# Tuning a minibinder against a SoFic-like C-terminal domain

The target was an adenylyltransferase SoFic-like C-terminal domain-containing protein from Pseudomonadota: MLSAVEETALWTCGKISAIRSLSEHTAQFVRDRLPKTYSRELVDVIFEQPYCRISNVVDKEIAQRQAASRYLKDLVSIDVLQEAQVGKEKLFIHPRLMRLLAHDSNDFKRYA

The starting design was a 74-residue minibinder: SKEEPRSQAETLRGYVSFIAEVGPSEIIRRAAERFDSALERAIASGDSDPEAMAEIKESFLEAMREALRIVENQ

A model of the two together, with the target as the first chain:
């Protein structure tokens, strides 16, 4: 019989491992499809949280606002992100990451 | 490469606390707050009720599924 802490640690470990696998798969996909947009830093920032703003990219000093907006829209163009209106904010949603956080399953849909 | 267990828990808490702050509805934000608090207590003390933890986690997963439905379909 596992304690609550042990069960939570196992669930957390599996989830984080799946997120890292998704990050590697996403990085390879972006590098292949958008080599001029790709940077490790850009992929890292979209994996820090399930919603991303242009300011998140700017605050990490990856790009200034105009280029940051273009990079995020490039990621939308290949179905890594989705633009969405959440309240009054337009955000870049990370659906595969959200799905990993929404289920016990650690499977994710791979990119084409 | 593997991270130490505390770092993995902190990473998960980052996702959960983000939803607690900016989730699309009050119900979703409250479920994330409960899970974040439960994770914090589990990391700090190691002493928590397994049934309560499972319920709090499931409420969070359900909230995230609702947030995902909003994004994907509406």
């Amino acid at each position: 019989m596992l304690s609550a802490v042990e069960e939570t640690a196992l669930w957390t470990c599996g989830k984080i491992s799946a997120i890292r696998s998704l990050s590697e798969h996403t990085a390879q996909f972006v590098r292949d499809r958008l080599p001029k947009t790709y940077s490790r830093e850009l992929v890292d920032v979209i994996f820090e949280q399930p919603y991303c703003r242009i300011s998140n990219v700017v605050d990490k000093e990856i790009a200034q606002r105009q280029a940051a907006s273009r990079y995020l829209k490039d990621l939308v163009s290949i179905d890594v992100l989705q633009e969405a209106q959440v309240g009054k904010e337009k955000l870049f949603i990370h659906p595969r990451l959200m799905r990993l956080l929404a289920h016990d399953s650690n499977d994710f849909k791979r990119y084409a | 490469s593997k991270e130490e267990p505390r770092s993995q828990a902190e990473t998960l808490r980052g996702y959960v606390s983000f939803i607690a702050e900016v989730g699309p509805s009050e119900i979703i934000r409250r479920a994330a707050e409960r899970f974040d608090s439960a994770l914090e207590r589990a990391i700090a003390s190691g002493d928590s009720d397994p049934e309560a933890m499972a319920e709090i986690k499931e409420s969070f997963l359900e909230a995230m599924r609702e947030a995902l439905r909003i994004v994907e379909n509406q």

The site was largely helical. The binder's first helix ran from target Thr12 and Ile16 to a loop carrying Gln49, Pro50 and Tyr51, while its third helix faced target Trp11 and the stretch from Met98 to Asp104. All structures and binding effects here are computed predictions, not experimental measurements.

## Round 1: V22D/K57W/R65L

Binder Val22 touched target Tyr51, Lys57 met target Trp11 and Asp104, and Arg65 hydrogen-bonded to the target's Ala102 backbone. The short version for V22D/K57W/R65L: likely far worse binding. The variant could not be placed reliably, leaving the cause unclear.

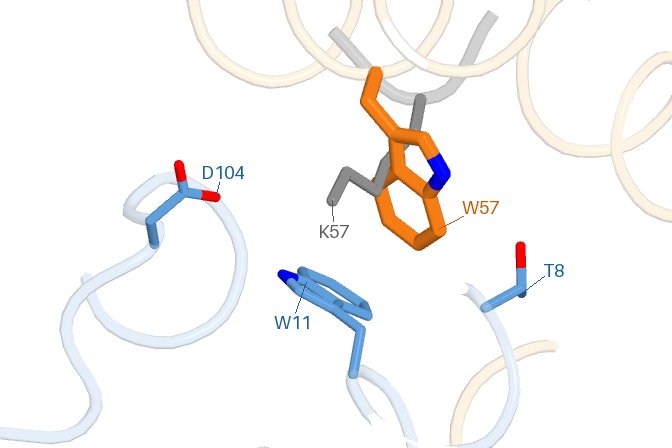
K57W, with the old side chain in gray, the new one in orange, and target Thr8, Trp11 and Asp104 in blue. Throughout, dashed lines are the polar contacts of just the one model drawn; the discussion ignores those that don't recur across predictions.

## Round 2: F18S

Binder Phe18 rested against target Gln49, Pro50 and Tyr51. In silico, the F18S variant's affinity declined sharply relative to the running best. Serine only grazed those residues, suggesting that nothing in this variant made up for the ring's lost packing.

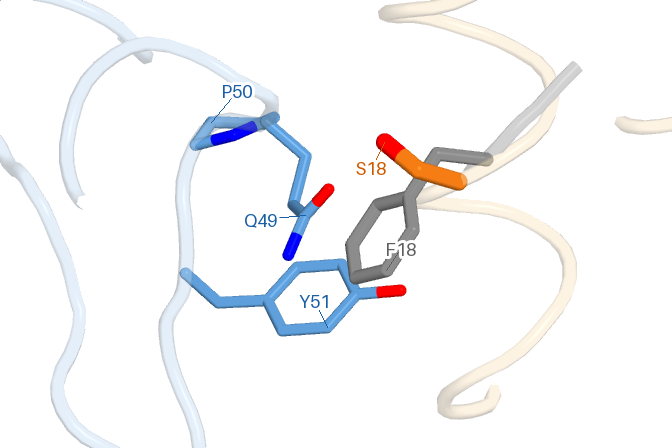
F18S beside target Gln49, Pro50 and Tyr51.

## Round 3: V71K

Binder Val71 sat against Ile93 on a target strand. In the modelled complex, V71K was a strongly affinity-reducing change. No dependable binding arrangement emerged, though a charged lysine would plausibly suit this greasy spot poorly.

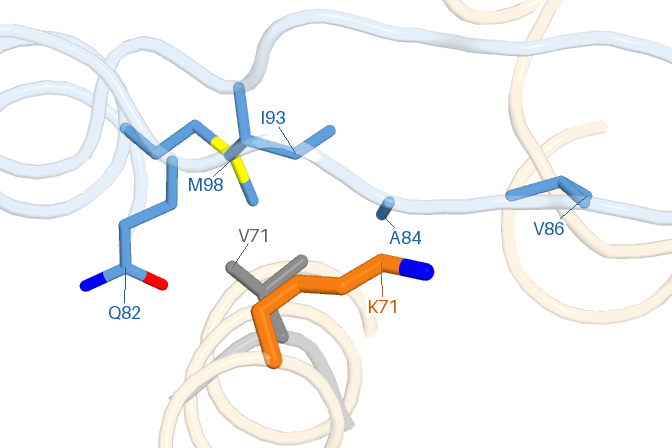
V71K near target Val86, Ile93 and Met98.

## Round 4: M53E/L61K/E72L

Binder Met53 brushed target Ala4 and Thr8, Leu61 touched target Trp11, Ala102 and His103, and Glu72 paired with target Arg99. Consider M53E/L61K/E72L: relative to the running best, predicted affinity was greatly lowered.

Binder Lys61 traded target Trp11 for a salt bridge to Asp104. Glu53 approached the target's like-charged Glu7, and Leu72 met target Gln82 and Ile93 instead of Arg99. Repulsion, lost packing and the broken ion pair may all have contributed.

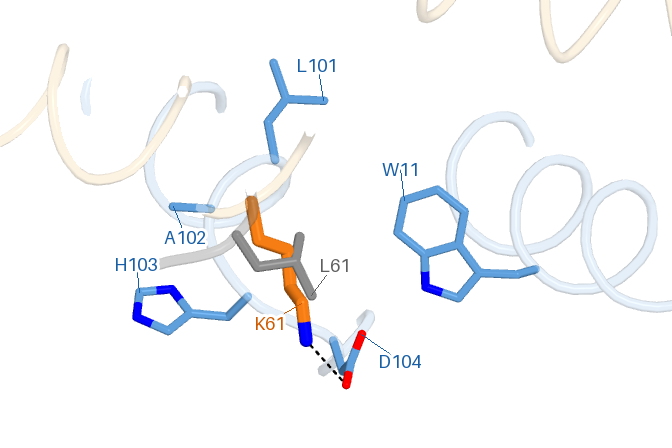
L61K among target Trp11, Ala102, His103 and Asp104.

## Round 5: E3R/F60Y

Binder Glu3 formed a salt bridge with target Arg20, while Phe60 scarcely reached target Leu101. Predicted binding after E3R/F60Y was far worse than that of the running best. The complex was too uncertain to interpret, although facing arginines or a buried tyrosine hydroxyl could be costly.

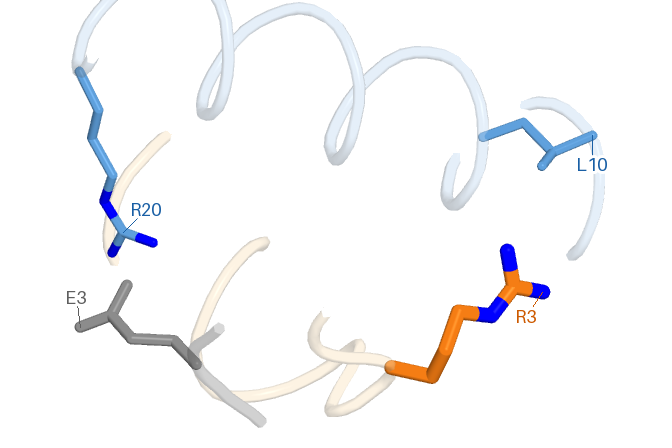
E3R, overlaid on the earlier design's pose, near target Leu10 and Arg20.

## Round 6: L12K/F60I/R65Q

Binder Leu12 lay against target Trp11 and Thr12, Phe60 skimmed target Leu101, and Arg65 met target Ala102 and His103. Applied to this binder, L12K/F60I/R65Q was predicted to be highly detrimental. Without a trustworthy structure, burying a charge at position 12 was only one possible explanation.

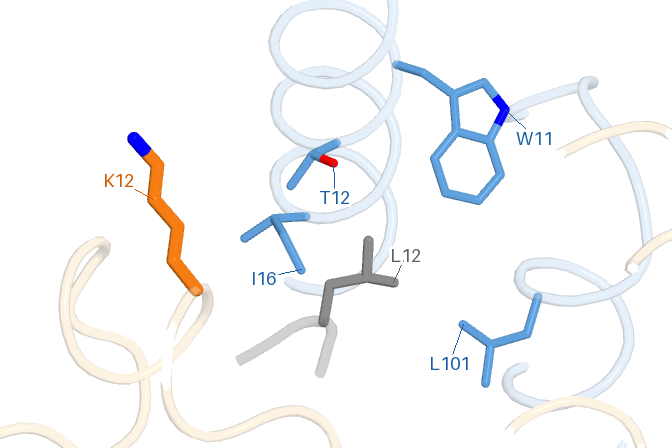
L12K, overlaid on the earlier design's pose, near target Trp11, Thr12 and Ile16.

## Round 7: E3K

This mutation changed only binder Glu3, the partner of target Arg20. The short version for E3K: likely worse binding. Lysine stayed close to the arginine, presumably turning attraction into repulsion. The starting design remained the running best.

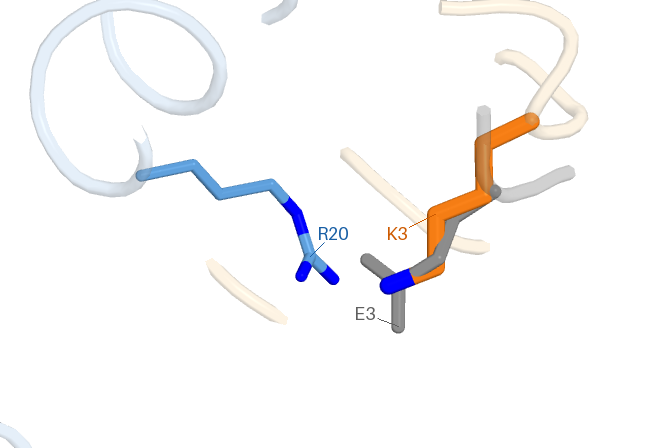
E3K beside target Arg20.

## Round 8: P5L/Q8M/F18S

Binder Pro5 had no stable contact, Gln8 touched target Cys13 and Ile16, and Phe18 covered the target's Gln49 to Tyr51 loop. In silico, the P5L/Q8M/F18S variant's affinity improved, making it the running best.

Binder Leu5 reached target Thr8 and Ala9, and Met8 spanned target Thr12, Cys13 and Ile16. Ser18 made a backbone hydrogen bond to target Tyr51. Binder Glu21 engaged target Tyr51 and Arg53, while Glu3 left target Arg20. Since F18S alone had fared badly, the added nonpolar packing at position 5, 8 or both probably compensated.

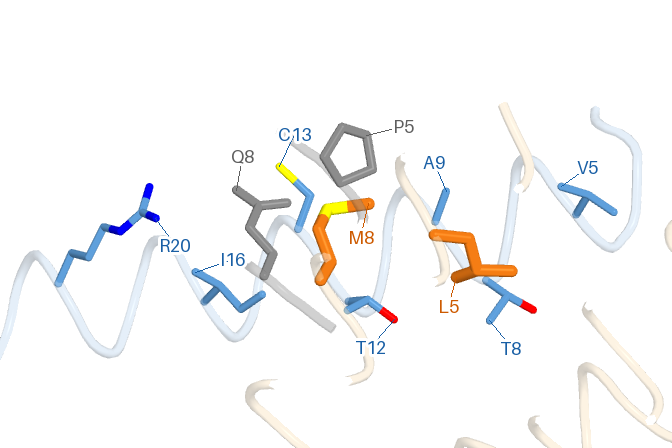
Q8M and P5L along target Thr8, Ala9, Thr12, Cys13 and Ile16.

## Round 9: E21L/L61K/M64F

Binder Glu21 bonded with target Tyr51 and Arg53, Leu61 touched target Trp11, His103 and Asp104, and Met64 met target Leu101 and Ala102. In the modelled complex, E21L/L61K/M64F was a strongly affinity-reducing change.

Binder Phe64 kept methionine's partners, but Leu21 lost the polar bonds, and Lys61 again left target Trp11 while pairing with Asp104. Either loss could have outweighed that salt bridge.

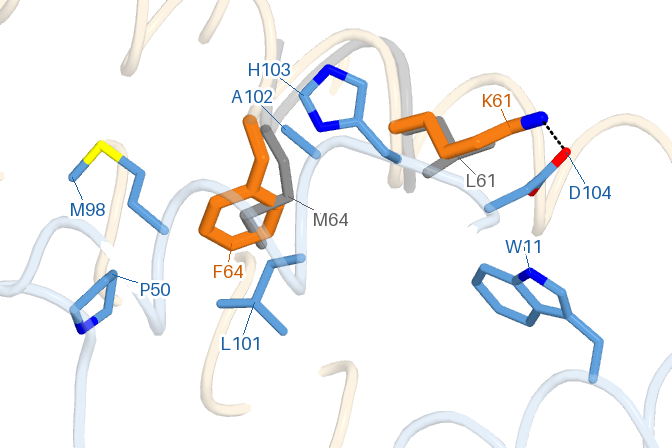
L61K and M64F near target Trp11, Leu101, Ala102 and Asp104.

## Round 10: Y15R/D47S

Binder Tyr15 nestled among target Ile19, Gln49, Pro50 and Leu101, hydrogen-bonding to the target's Phe47 backbone. Binder Asp47 hydrogen-bonded to target Ser3 and the Val5 backbone. Consider Y15R/D47S: predicted affinity fell far below the running best. No reliable complex resulted, but arginine seems a poor substitute for a ring in that largely nonpolar pocket.

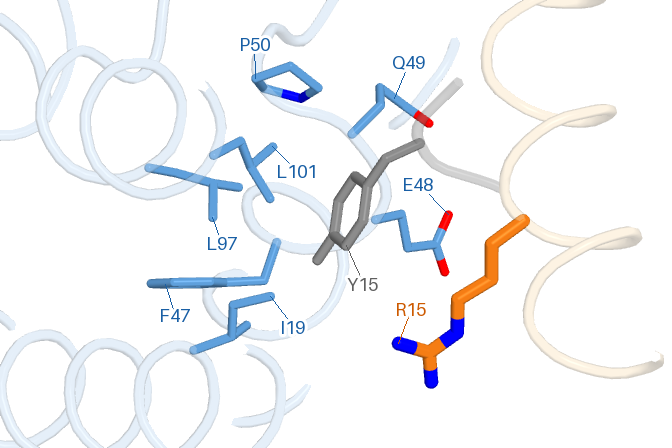
Y15R, overlaid on the earlier design's pose, among target Ile19, Phe47, Pro50 and Leu101.

## Round 11: D47F

Here only Asp47 changed, the binder loop residue bonded to target Ser3 and Val5. Predicted binding after D47F was better than that of the running best, and the mutation was kept.

The phenylalanine lost both hydrogen bonds and hardly reached target Val5. Elsewhere, packing shifted and binder Glu21 lost its polar bonds. These contacts did not readily explain the gain.

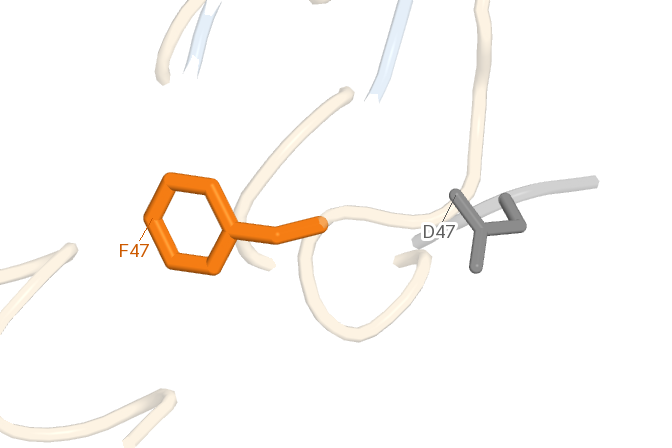
D47F, with the old binder overlaid on the new pose and no target residue close enough to draw.

## Round 12: A9L/G23F

Binder Ala9 and Gly23 made only glancing contact with target Thr12 and Gly87, respectively. Applied to this binder, A9L/G23F was predicted to be beneficial, and both mutations were carried forward.

Binder Leu9 settled against target Thr12, while Phe23 reached from its loop to target Val86 and Met98. Larger hydrophobic side chains probably filled unused space, though neither was tested alone.

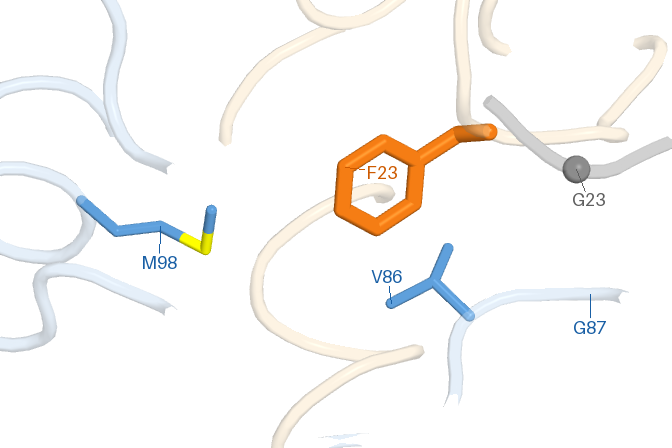
G23F near target Val86, Gly87 and Met98.

## Round 13: L12I/E21K

Binder Leu12 touched target Trp11 and Ile16, while Glu21 by now only brushed target Tyr51. The short version for L12I/E21K: likely no change, so neither was kept. Binder Ile12 retained target Ile16, and Lys21 found no lasting partner. A conservative swap and a peripheral charge reversal were apparently tolerable together.

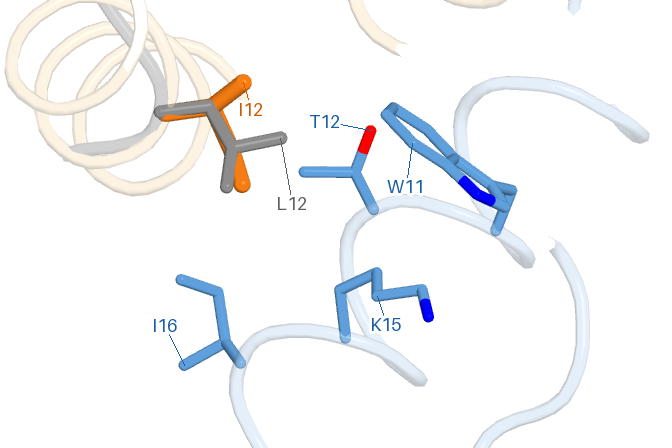
L12I beside target Trp11, Thr12, Lys15 and Ile16.

## Round 14: V71I

Binder Val71 lay against target Ile93 and Met98. In silico, the V71I variant's affinity was on par with the running best, so valine stayed. Isoleucine contacted only target Ile93 but, unlike the earlier lysine, preserved the nonpolar character that seemed to matter.

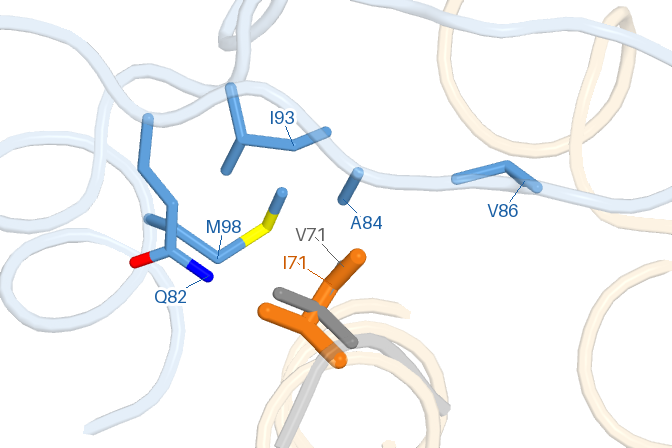
V71I near target Val86, Ile93 and Met98.

## Round 15: I19F/S48D/L61I

Binder Ile19 touched target Pro50, Ser48 grazed target Val5, and Leu61 leaned on target Trp11. In the modelled complex, I19F/S48D/L61I was an affinity-reducing change.

Binder Phe19 added target Tyr51 and Met98, Asp48 remained marginal, and Ile61 largely withdrew from target Trp11. Looser packing there may have outweighed the additions, but the effects could not be separated.

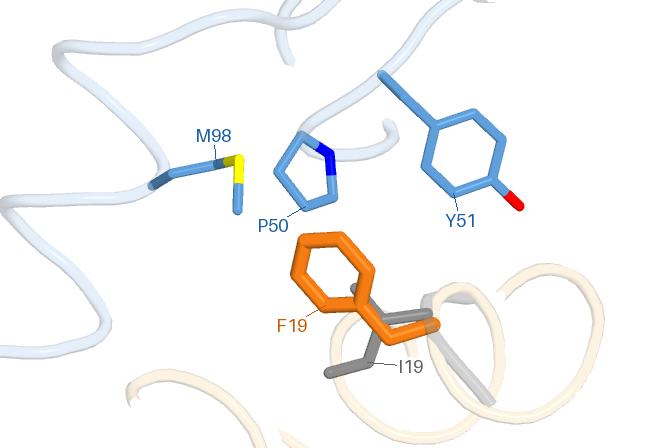
I19F beside target Pro50, Tyr51 and Met98.

## Round 16: K57H

Binder Lys57 lay on target Trp11 and formed salt bridges with target Glu7 and Asp104. Consider K57H: predicted affinity was neither clearly raised nor lowered, and lysine stayed. Histidine kept the tryptophan contact and hydrogen-bonded to the aspartate, suggesting that the salt bridges were replaceable.

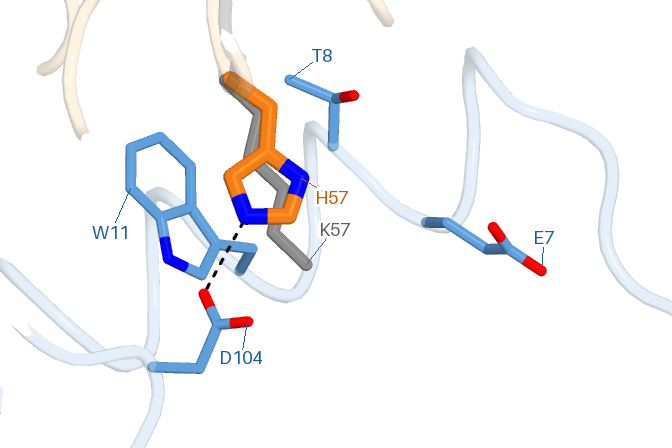
K57H among target Glu7, Trp11 and Asp104.

## Round 17: M8F/L61Y

Binder Met8 touched target Cys13 and Ile16, and Leu61 met target Trp11. Predicted binding after M8F/L61Y was on par with that of the running best, which was retained.

Binder Phe8 added target Thr12, while Tyr61 packed broadly and hydrogen-bonded to target Trp11 and Asp104. The extra contacts brought no evident gain, perhaps because stripping water from polar groups has a cost.

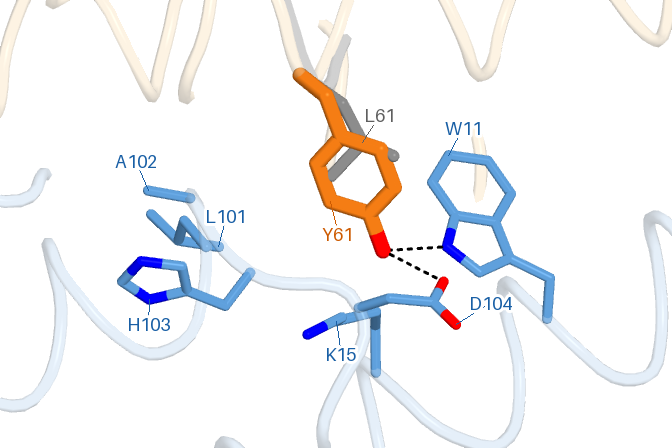
L61Y among target Trp11, Lys15, Leu101 and Asp104.

## The final design

The overall best carried P5L/Q8M/A9L/F18S/G23F/D47F and was predicted to bind far better than the start: SKEELRSMLETLRGYVSSIAEVFPSEIIRRAAERFDSALERAIASGFSDPEAMAEIKESFLEAMREALRIVENQ

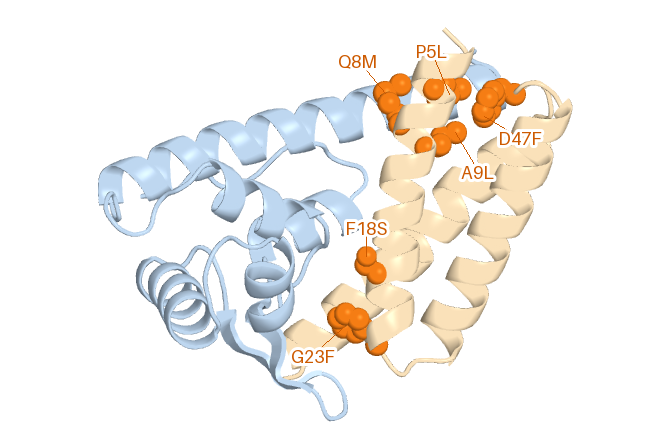
The final complex, with the target in pale blue, the binder in pale orange and side chains that differ from the start as orange spheres.

## What this target wants

The predictions favored nonpolar side chains at binder positions 5, 8, 9 and 12, covering the target helix from Ala9 to Ile16. Binder Tyr15 supplied a ring and a hydrogen bond beside the target's Pro50 loop, and Phe23 extended the packing to target Val86 and Met98. Serine at binder position 18 was acceptable only in combination, and phenylalanine at 47 was favored for unclear reasons.

On the binder's third helix, the favored pattern was leucine at 61 against target Trp11 (tyrosine was tolerated alongside M8F), lysine or histidine at 57, and valine or isoleucine at 71. Binder Phe60, Met64 and Leu68 completed the hydrophobic face, with Glu72 pairing with target Arg99.

The predictions argued against a positive charge at binder position 71 or opposite target Arg20. Positive charges at 12, 15 and 61 also looked risky, although they were only tried alongside other mutations.